# Reshaping a minibinder against a Brevundimonas putative glycoside hydrolase

The surface covered by this binder was made mostly of β-strands and their adjoining loops, drawn from near both ends of the target sequence. It offered exposed backbone for hydrogen bonding, along with a mixture of nonpolar and charged side chains. The target was a putative glycoside hydrolase from Brevundimonas, possibly a single domain of that protein, and the minibinder had 63 residues.

Target sequence: GQESARALTFSQGGGQAMIVAQPVDLTRQSNGEMAIAFRYRVDARAEGPVFLTLGAGSVDISGLIGAAPVGEWRTLKVRLSCLRDRGADIAAVDQPWGLRTNADFAVTVEDIRLASNEGDAVCPTQ

Starting binder: QRERERERDLFRFDLRKFIEVRRFRGRRADGSEVEIEIARERYRDDDGDLVEAELILITPSRR

The two are predicted to dock like this:
């Protein structure tokens, strides 16, 4: 629930948030089309692009963030293969989730996890 | 074997558990100052060992 959530505020021109954890090999999971998933609630509109990151991999999620109503919880699942194809070293993942922006933005996040693709995992275009 | 359960349990982060917050100032190579906030939690890896994870937030400093 909301008690598990953490507010992230990117003021004064953006910033970066990331989880650093023990390295894990996600090759099998990426070949099996599993996804990185999280719940989010936009608290203030982003004033520039927002990227979801996994290690050195990044995916522009600005369209999804912009489509979410402020204050409304949503779930995003992004396929691991999408991040692999966009720069992630999927065999040695020690930063399994992150957000990066160069603009003001505020979002509350919870429940970051590895998830099955149940028809709801996406790979946003550029 | 229970590979499907292992795959689902490889990581799940309860953000409430990142509670030991430490804050630092840092400097990028271009000379700009940043604020770094690090919060830590412990979790079990896929071998069952307790390890630490960090949530790191890096934002520009006001200076």
């Amino acid at each position: 629930g909301q008690e598990s959530a953490r507010a992230l505020t990117f003021s004064q021109g953006g910033g970066q948030a990331m989880i650093v954890a023990q390295p894990v090999d996600l090759t099998r999971q990426s070949n099996g089309e599993m996804a990185i998933a999280f719940r989010y609630r936009v608290d203030a509109r982003a004033e520039g692009p927002v990227f979801l990151t996994l290690g050195a991999g990044s995916v522009d999620i600005s369209g999804l963030i912009g489509a979410a109503p402020v204050g409304e919880w949503r779930t995003l699942k992004v396929r691991l293969s999408c991040l692999r194809d966009r720069g992630a070293d999927i065999a040695a993942v020690d930063q399994p989730w992150g957000l990066r922006t160069n603009a003001d933005f505020a979002v509350t996040v919870e429940d970051i996890r590895l998830a099955s693709n149940e028809g709801d995992a996406v790979c946003p275009t550029q | 074997q229970r590979e499907r359960e292992r795959e689902r349990d490889l990581f799940r982060f309860d953000l409430r558990k990142f509670i030991e917050v430490r804050r630092f100032r840092g400097r990028r190579a271009d000379g700009s100052e940043v604020e770094i906030e690090i919060a830590r939690e412990r979790y079990r890896d896929d071998d069952g060992d307790l390890v630490e994870a960090e949530l790191i937030l890096i934002t520009p400093s006001r200076r």

All structures and outcomes here were computed rather than measured, so every statement about binding is a prediction from a modelled interface.

The starting binder's first strand ran beside target Ile112, while its fourth paired with the backbone of target Gln16, Met18 and Val20. Each new design was made from, and compared with, the best so far, called the working design.

## Design 1: E7L+R12Q+I58E

The E7L+R12Q+I58E variant was predicted to bind the target worse. Binder Arg12 had formed a salt bridge with target Asp111, although it also lay against the like-charged Arg113. Binder Ile58 had shared a backbone hydrogen bond with target Gln16, and binder Glu7 had only grazed the surface. The variant could not be placed reliably on the target. Losing the salt bridge may have contributed, but the three replacements were not separated.

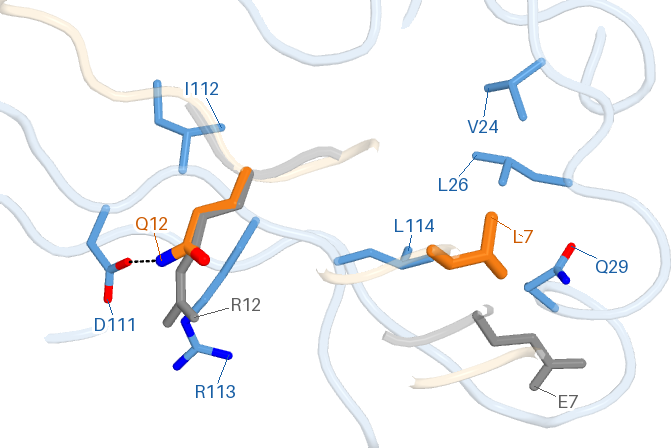
E7L and R12Q near target Gln29, Asp111, Arg113 and Leu114, with old side chains in gray, new ones in orange and target residues in blue. These views use one predicted model apiece and draw its polar contacts as dashes; some don't hold up in repeat predictions, and the text doesn't count them.

## Design 2: E7N+F13P+L55D

When E7N+F13P+L55D was applied, the predicted association weakened greatly, and no dependable binding position emerged. Binder Phe13 had packed against target Ile19, Ala21, Pro96 and Ile112, and its backbone had bonded to Ile112. Proline lacks both the aromatic ring and a backbone NH. At binder position 55, a short, charged aspartate replaced a leucine that had rested on target Arg6. Either change could have been damaging. The starting binder remained the working design.

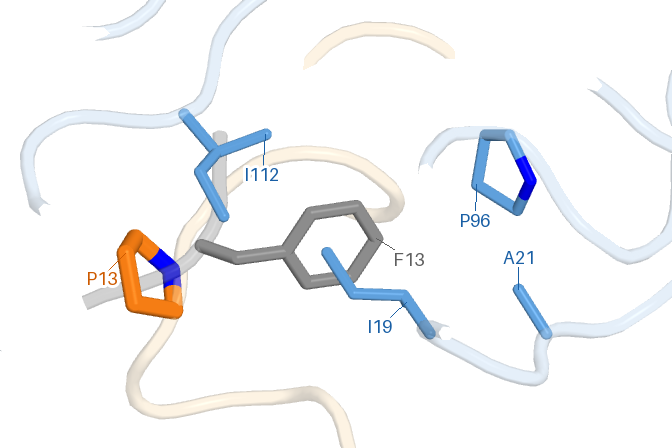
F13P beside target Ile19, Ala21, Pro96 and Ile112.

## Design 3: D46L+V51L+E54L

As a result of D46L+V51L+E54L, predicted affinity rose, and all three replacements were carried forward. Binder Leu51 packed on target Gln22 as valine had, Leu54 kept the backbone bond to target Val20, and position 46 still made no steady contact. Elsewhere, binder Phe18 gained packing on target Ile19, while binder Glu37 lost its salt bridge to target Arg6. The nearly unchanged contacts at the replaced positions did not explain the gain.

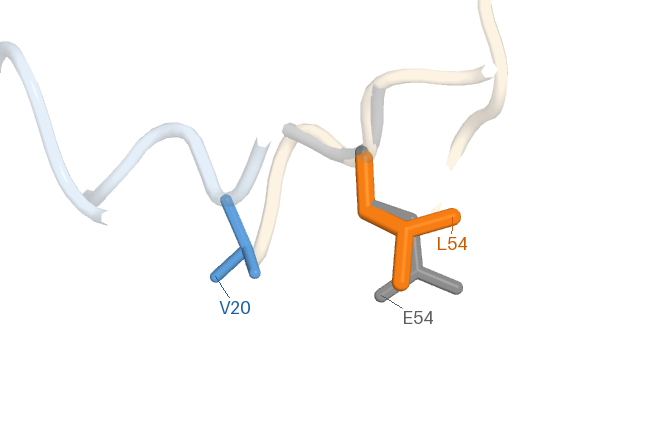
E54L beside target Val20.

## Design 4: L57D

L57D was expected to weaken the complex. Binder Leu57 had packed on target Phe10 and Ala17, whereas aspartate only brushed Leu8, Gln16 and Ala17. A carboxylate is costly to withdraw from water and probably suited this largely nonpolar patch poorly. New hydrogen bonds from binder Arg28 to the backbone of target Gly13 and Gly14 did not make up the difference, and leucine was retained.

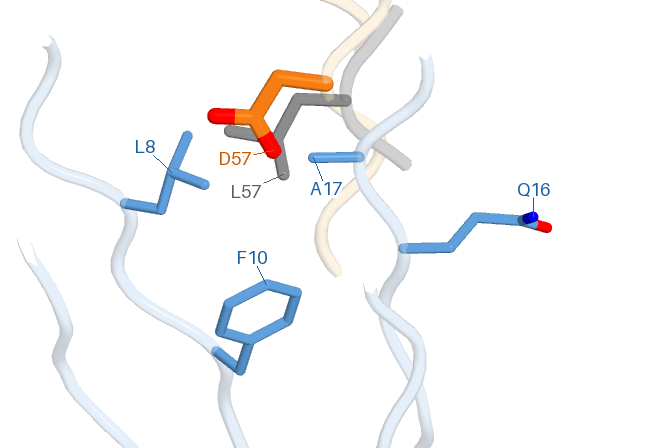
L57D among target Leu8, Phe10, Gln16 and Ala17.

## Design 5: L55G

For this binder, L55G severely hindered predicted binding. Leu55 had packed against target Arg6, whose long side chain offers a hydrocarbon surface as well as a charge. With glycine there, the binder had no reliable placement. Glycine removes the side chain and also favors strands poorly, so the loss may have reflected both missing packing and a looser fourth strand.

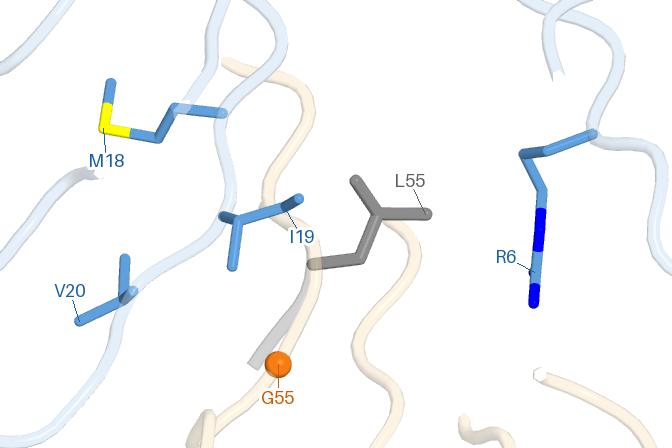
L55G near target Arg6, Met18, Ile19 and Val20.

## Design 6: E52F

The E52F variant was predicted to bind less well. Binder Glu52 had made only glancing contact with target Val20, Ala21 and Gln22, and phenylalanine did the same. The larger nonpolar side chain thus found nothing new to pack against, although the contacts did not reveal why it fared worse.

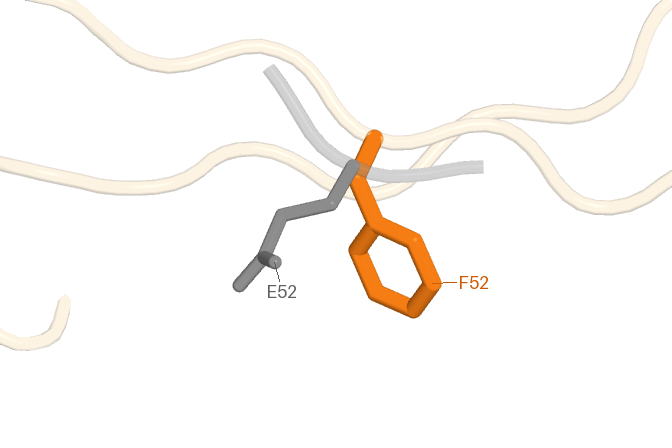
E52F, with no target residue close enough to be drawn.

## Design 7: E3Q+A53F

With E3Q+A53F applied, modelled binding weakened sharply. Binder position 3 had no steady contact in either form. Binder Phe53 packed on target Ala21 as alanine had, and binder Ile56 gained packing on Val20, but binder Phe18 lost target Ile19 and binder Leu51 lost Gln22. The bulky ring may have crowded a closely fitted spot and displaced its neighbors, though A53F was not tested alone.

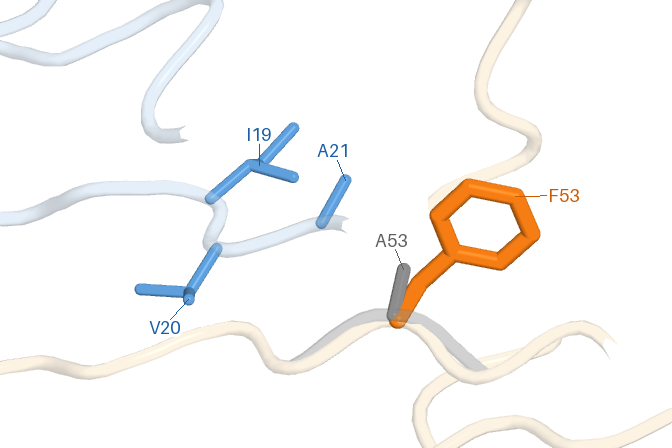
A53F beside target Ile19, Val20 and Ala21.

## Design 8: E3L

As a result of E3L, predicted affinity was essentially neither gained nor lost. The new leucine just reached target Arg28. Binder Glu37 regained its salt bridge with target Arg6, and binder Tyr43 packed on target Ala21 and bonded to the backbone of Gln22. These additions brought no clear advantage, and the working design kept Glu3.

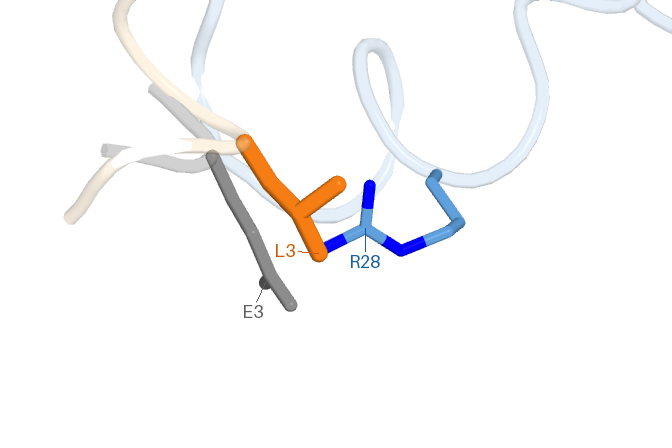
E3L near target Arg28.

## Design 9: R16D+T59R

R16D+T59R was expected to strengthen the complex, and the pair entered the working design. Binder Arg16 had packed on target Glu3 and Ser4 and bonded to the Glu3 backbone. Aspartate kept the packing but made a backbone-to-backbone bond with Ser4 instead. Binder Arg59, like threonine before it, only skimmed target Thr9, Gly14 and Gly15.

Elsewhere, binder Pro60 settled on target Gly13 and Gly14, and binder Arg28 bonded to the Gly14 backbone, while binder Leu57 lost target Phe10. A better backbone fit in these two regions may explain the gain, but neither replacement could be credited alone.

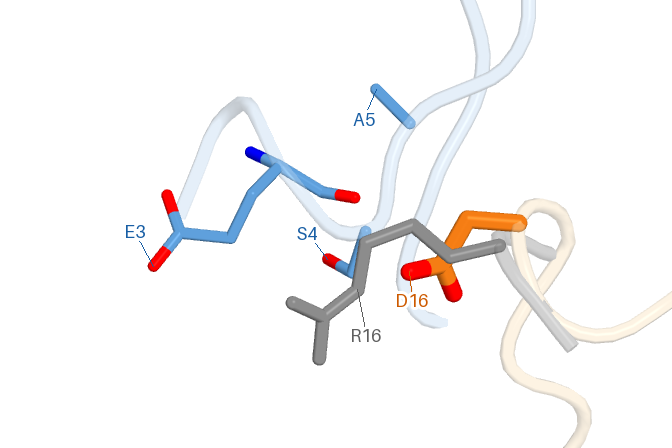
R16D beside target Glu3, Ser4 and Ala5.

## Design 10: L15E

For this binder, L15E greatly hindered predicted binding. Leu15 had packed on target Arg6, Val109 and Ile112, with a backbone hydrogen bond to Arg6. Glutamate made no steady contact, and the binder shifted on the target. Binder Phe11 lost target Leu26, Pro96 and Leu114, while binder Arg40 and Glu41 engaged Arg6. Even with an arginine nearby, the site appeared to need nonpolar packing more than an opposite charge.

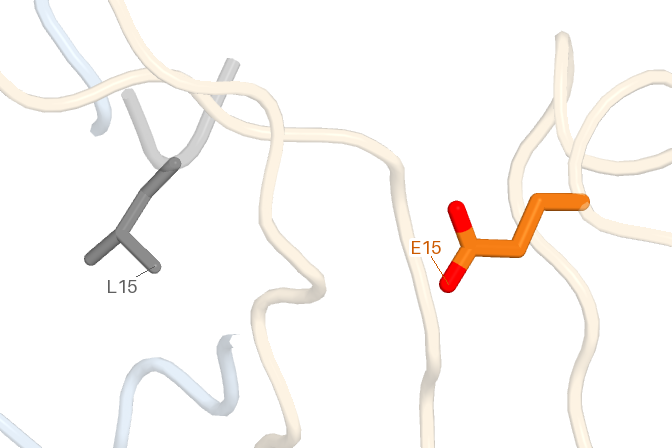
L15E with the old binder laid onto the new pose, and no target residue close enough to be drawn.

## Design 11: L15V+L55I

The L15V+L55I variant was predicted to bind far worse, with no trustworthy placement on the target. Both binder leucines had packed on target Arg6, and Leu15 had also reached Val109 and Ile112. Valine and isoleucine are nonpolar too, but they branch closer to the backbone, and valine is shorter. The result suggested that shape mattered at one or both positions.

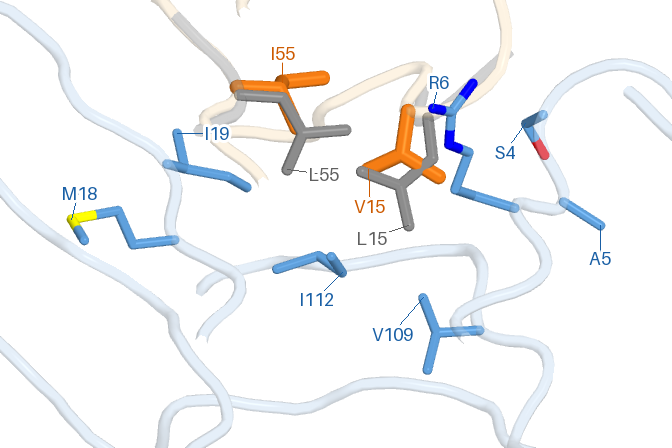
L15V and L55I near target Arg6, Ile19, Val109 and Ile112.

## Design 12: E41I

When E41I was applied, modelled binding strengthened, and the replacement was kept. Binder Glu41, on the third strand, had made no steady contact, whereas isoleucine packed on target Ile19. It probably helped by extending the nonpolar cover over a residue that binder Phe13 already touched.

Other contacts rearranged. Binder Leu46 reached target Val24, binder Phe18 packed on Arg6, and binder Leu15 gave up Arg6 while gaining Glu110. Binder Phe11 lost target Leu26.

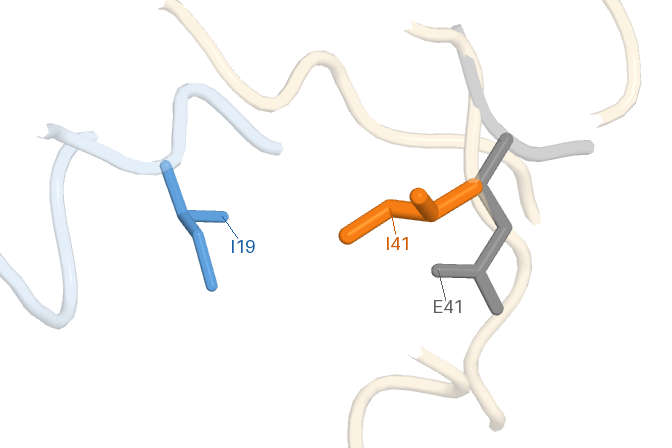
E41I beside target Ile19.

## Design 13: F13T+I58T

As a result of F13T+I58T, much predicted affinity was lost. Both threonines preserved the backbone pairing, binder 13 with target Ile112 and binder 58 with Gln16. Thr13 even added a hydrogen bond to Ile112, but it no longer packed on target Ile19 or Pro96. Binder Phe11 also lost target Leu114, and binder Leu15 lost Glu110 and Ile112. Removal of the aromatic ring was the likelier cause, though I58T may have contributed.

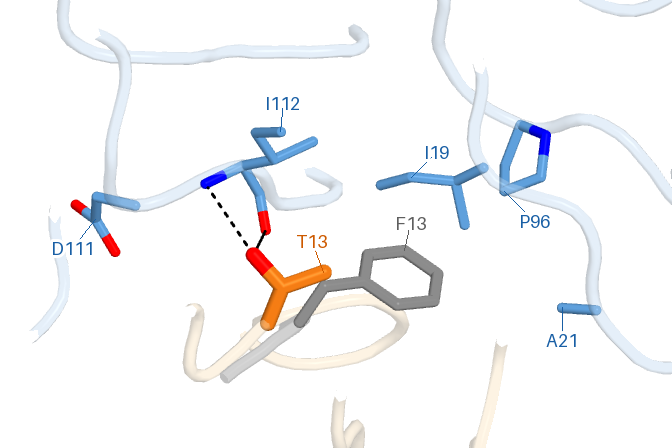
F13T among target Ile19, Ala21, Pro96, Asp111 and Ile112.

## Design 14: K17P

K17P was expected to strengthen the complex and joined the working design. Binder Lys17 had made no steady contact, and proline only grazed target Arg6. Around it, binder Asp14 gained a hydrogen bond to target Ser4, and binder Leu15 and Leu55 packed on Arg6 as Phe18 left it. Because proline restricts the backbone, it may have held this loop in a shape that presented its neighbors better.

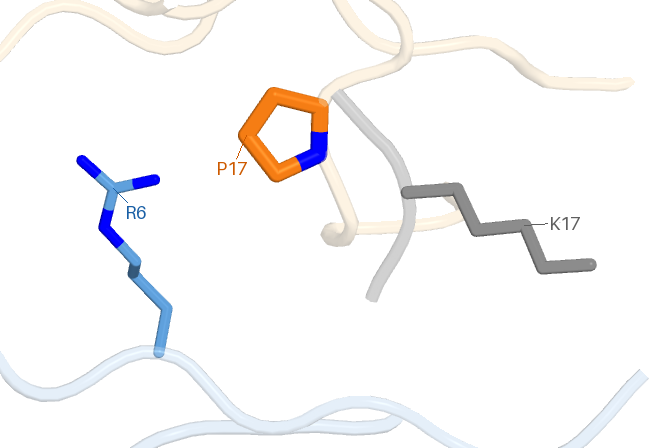
K17P near target Arg6.

## Design 15: L10P+L57T

For this binder, L10P+L57T was predicted to be roughly neutral, and it was not adopted. Binder Pro10 kept the backbone bond to target Leu114, presumably through its carbonyl. Binder Thr57 exchanged leucine's packing on target Ala17 for light contact with Leu8, Phe10, Gln16 and Ala17, and binder Asp16 lost its packing on target Ser4.

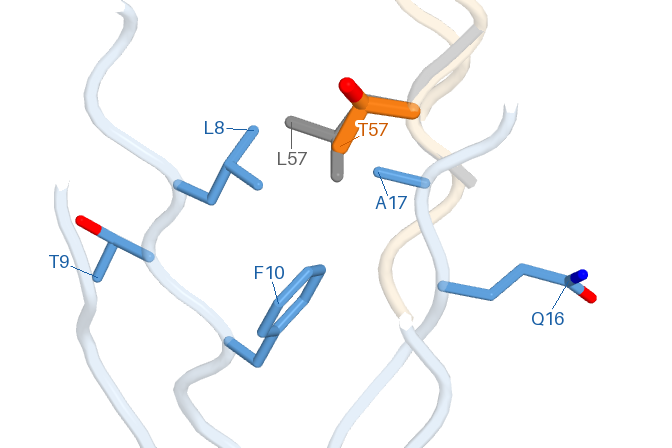
L57T among target Leu8, Thr9, Phe10, Gln16 and Ala17.

## Design 16: V21P+L57T

The V21P+L57T variant was predicted to bind about as well as the working design, which stayed unchanged. Binder position 21 only brushed target Arg6 with either residue, and Thr57 again touched its patch lightly. Threonine had now been tolerated twice where aspartate, in an earlier background, was not. Charge or poor strand preference therefore seemed a better explanation for L57D than lost packing alone.

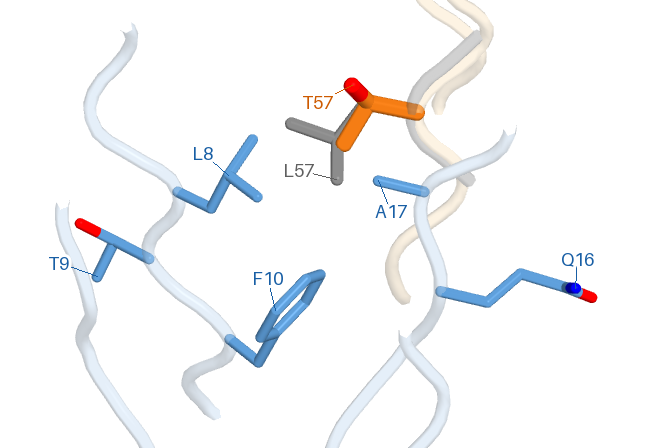
L57T near target Leu8, Phe10, Gln16 and Ala17.

## Design 17: F13M+L15F+Y43L

Once F13M+L15F+Y43L was applied, predicted binding fell steeply. Binder Met13 kept target Ile19 and Ile112 but lost Pro96. Binder Phe15 packed on target Ser4 and Arg6 without reaching Val109 or Ile112. Binder Leu43 lacked tyrosine's hydrogen bond to the target Gln22 backbone and scarcely touched Ala21. All three new side chains were nonpolar, yet each gave up a contact, which again suggested a need for particular shapes.

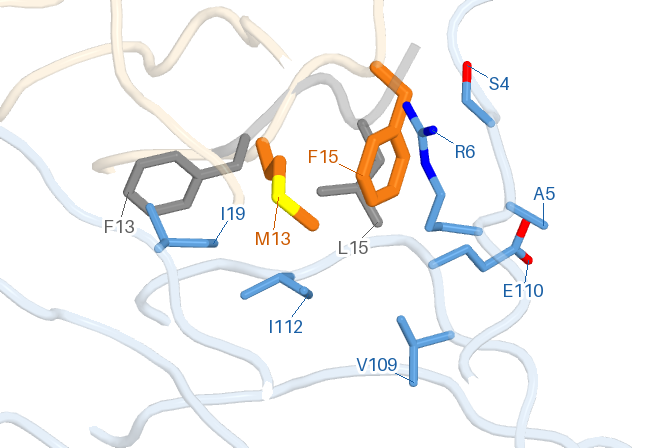
L15F and F13M near target Ser4, Arg6, Ile19, Val109 and Ile112.

## Design 18: R62Y

As a result of R62Y, predicted affinity was little changed. Binder Arg62 had only grazed target Ser11, while tyrosine packed on target Gln12 and bonded to its backbone. Contacts made so near the chain end may have been too mobile to count for much, and arginine was retained.

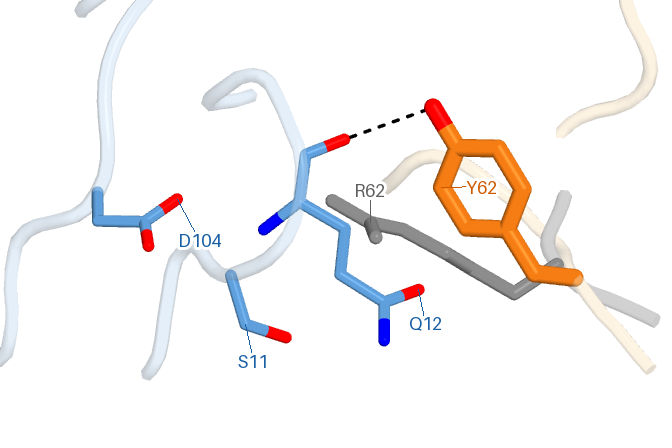
R62Y near target Ser11, Gln12 and Asp104.

## The final design

The best design overall was Design 14, which carried R16D+K17P+E41I+D46L+V51L+E54L+T59R. It was predicted to bind far better than the starting binder, and its interface was modelled with confidence.

Final binder: QRERERERDLFRFDLDPFIEVRRFRGRRADGSEVEIEIARIRYRDLDGDLLEALLILIRPSRR

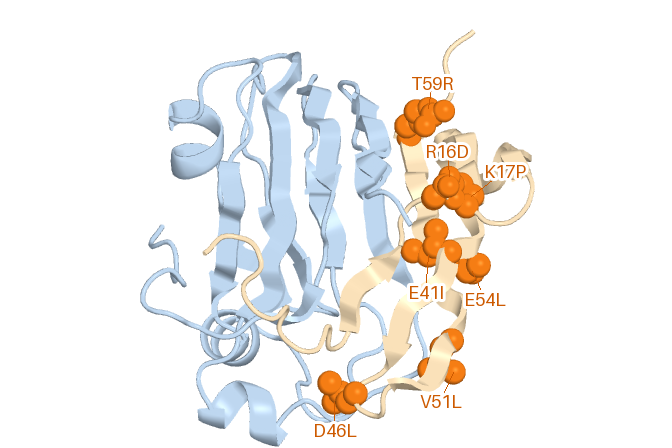
The whole final complex, with the target in pale blue, the binder in pale orange and the side chains that differ from the start as orange spheres.

## What this target wants from a binder

The predictions favored two stretches of backbone pairing: binder positions 10, 11 and 13 with target Leu114 and Ile112, and binder positions 54, 56 and 58 with target Val20, Met18 and Gln16. Pairing alone was not enough, because the side chains also had to fit.

The strongest case was for leucine at binder position 15, against target Arg6, Val109 and Ile112, and at position 55, against Arg6. The predictions also favored an aromatic ring at 13 spanning target Ile19, Pro96 and Ile112, and a small residue at 53 facing Ala21, although those positions were changed only in combinations. Single replacements supported isoleucine at 41 to cover target Ile19 and proline at 17 in the loop beside Arg6. Binder Phe11 and Tyr43 supplied further packing, and binder Arg12 and Glu37 formed salt bridges with target Asp111 and Arg6, but their separate value was not established.

The changes to avoid were an acidic side chain at binder position 15 or 57, glycine at 55, phenylalanine at 52, and the assumption that one nonpolar residue could stand in for another in the closely packed center. Extra contacts at the chain ends offered little predicted benefit.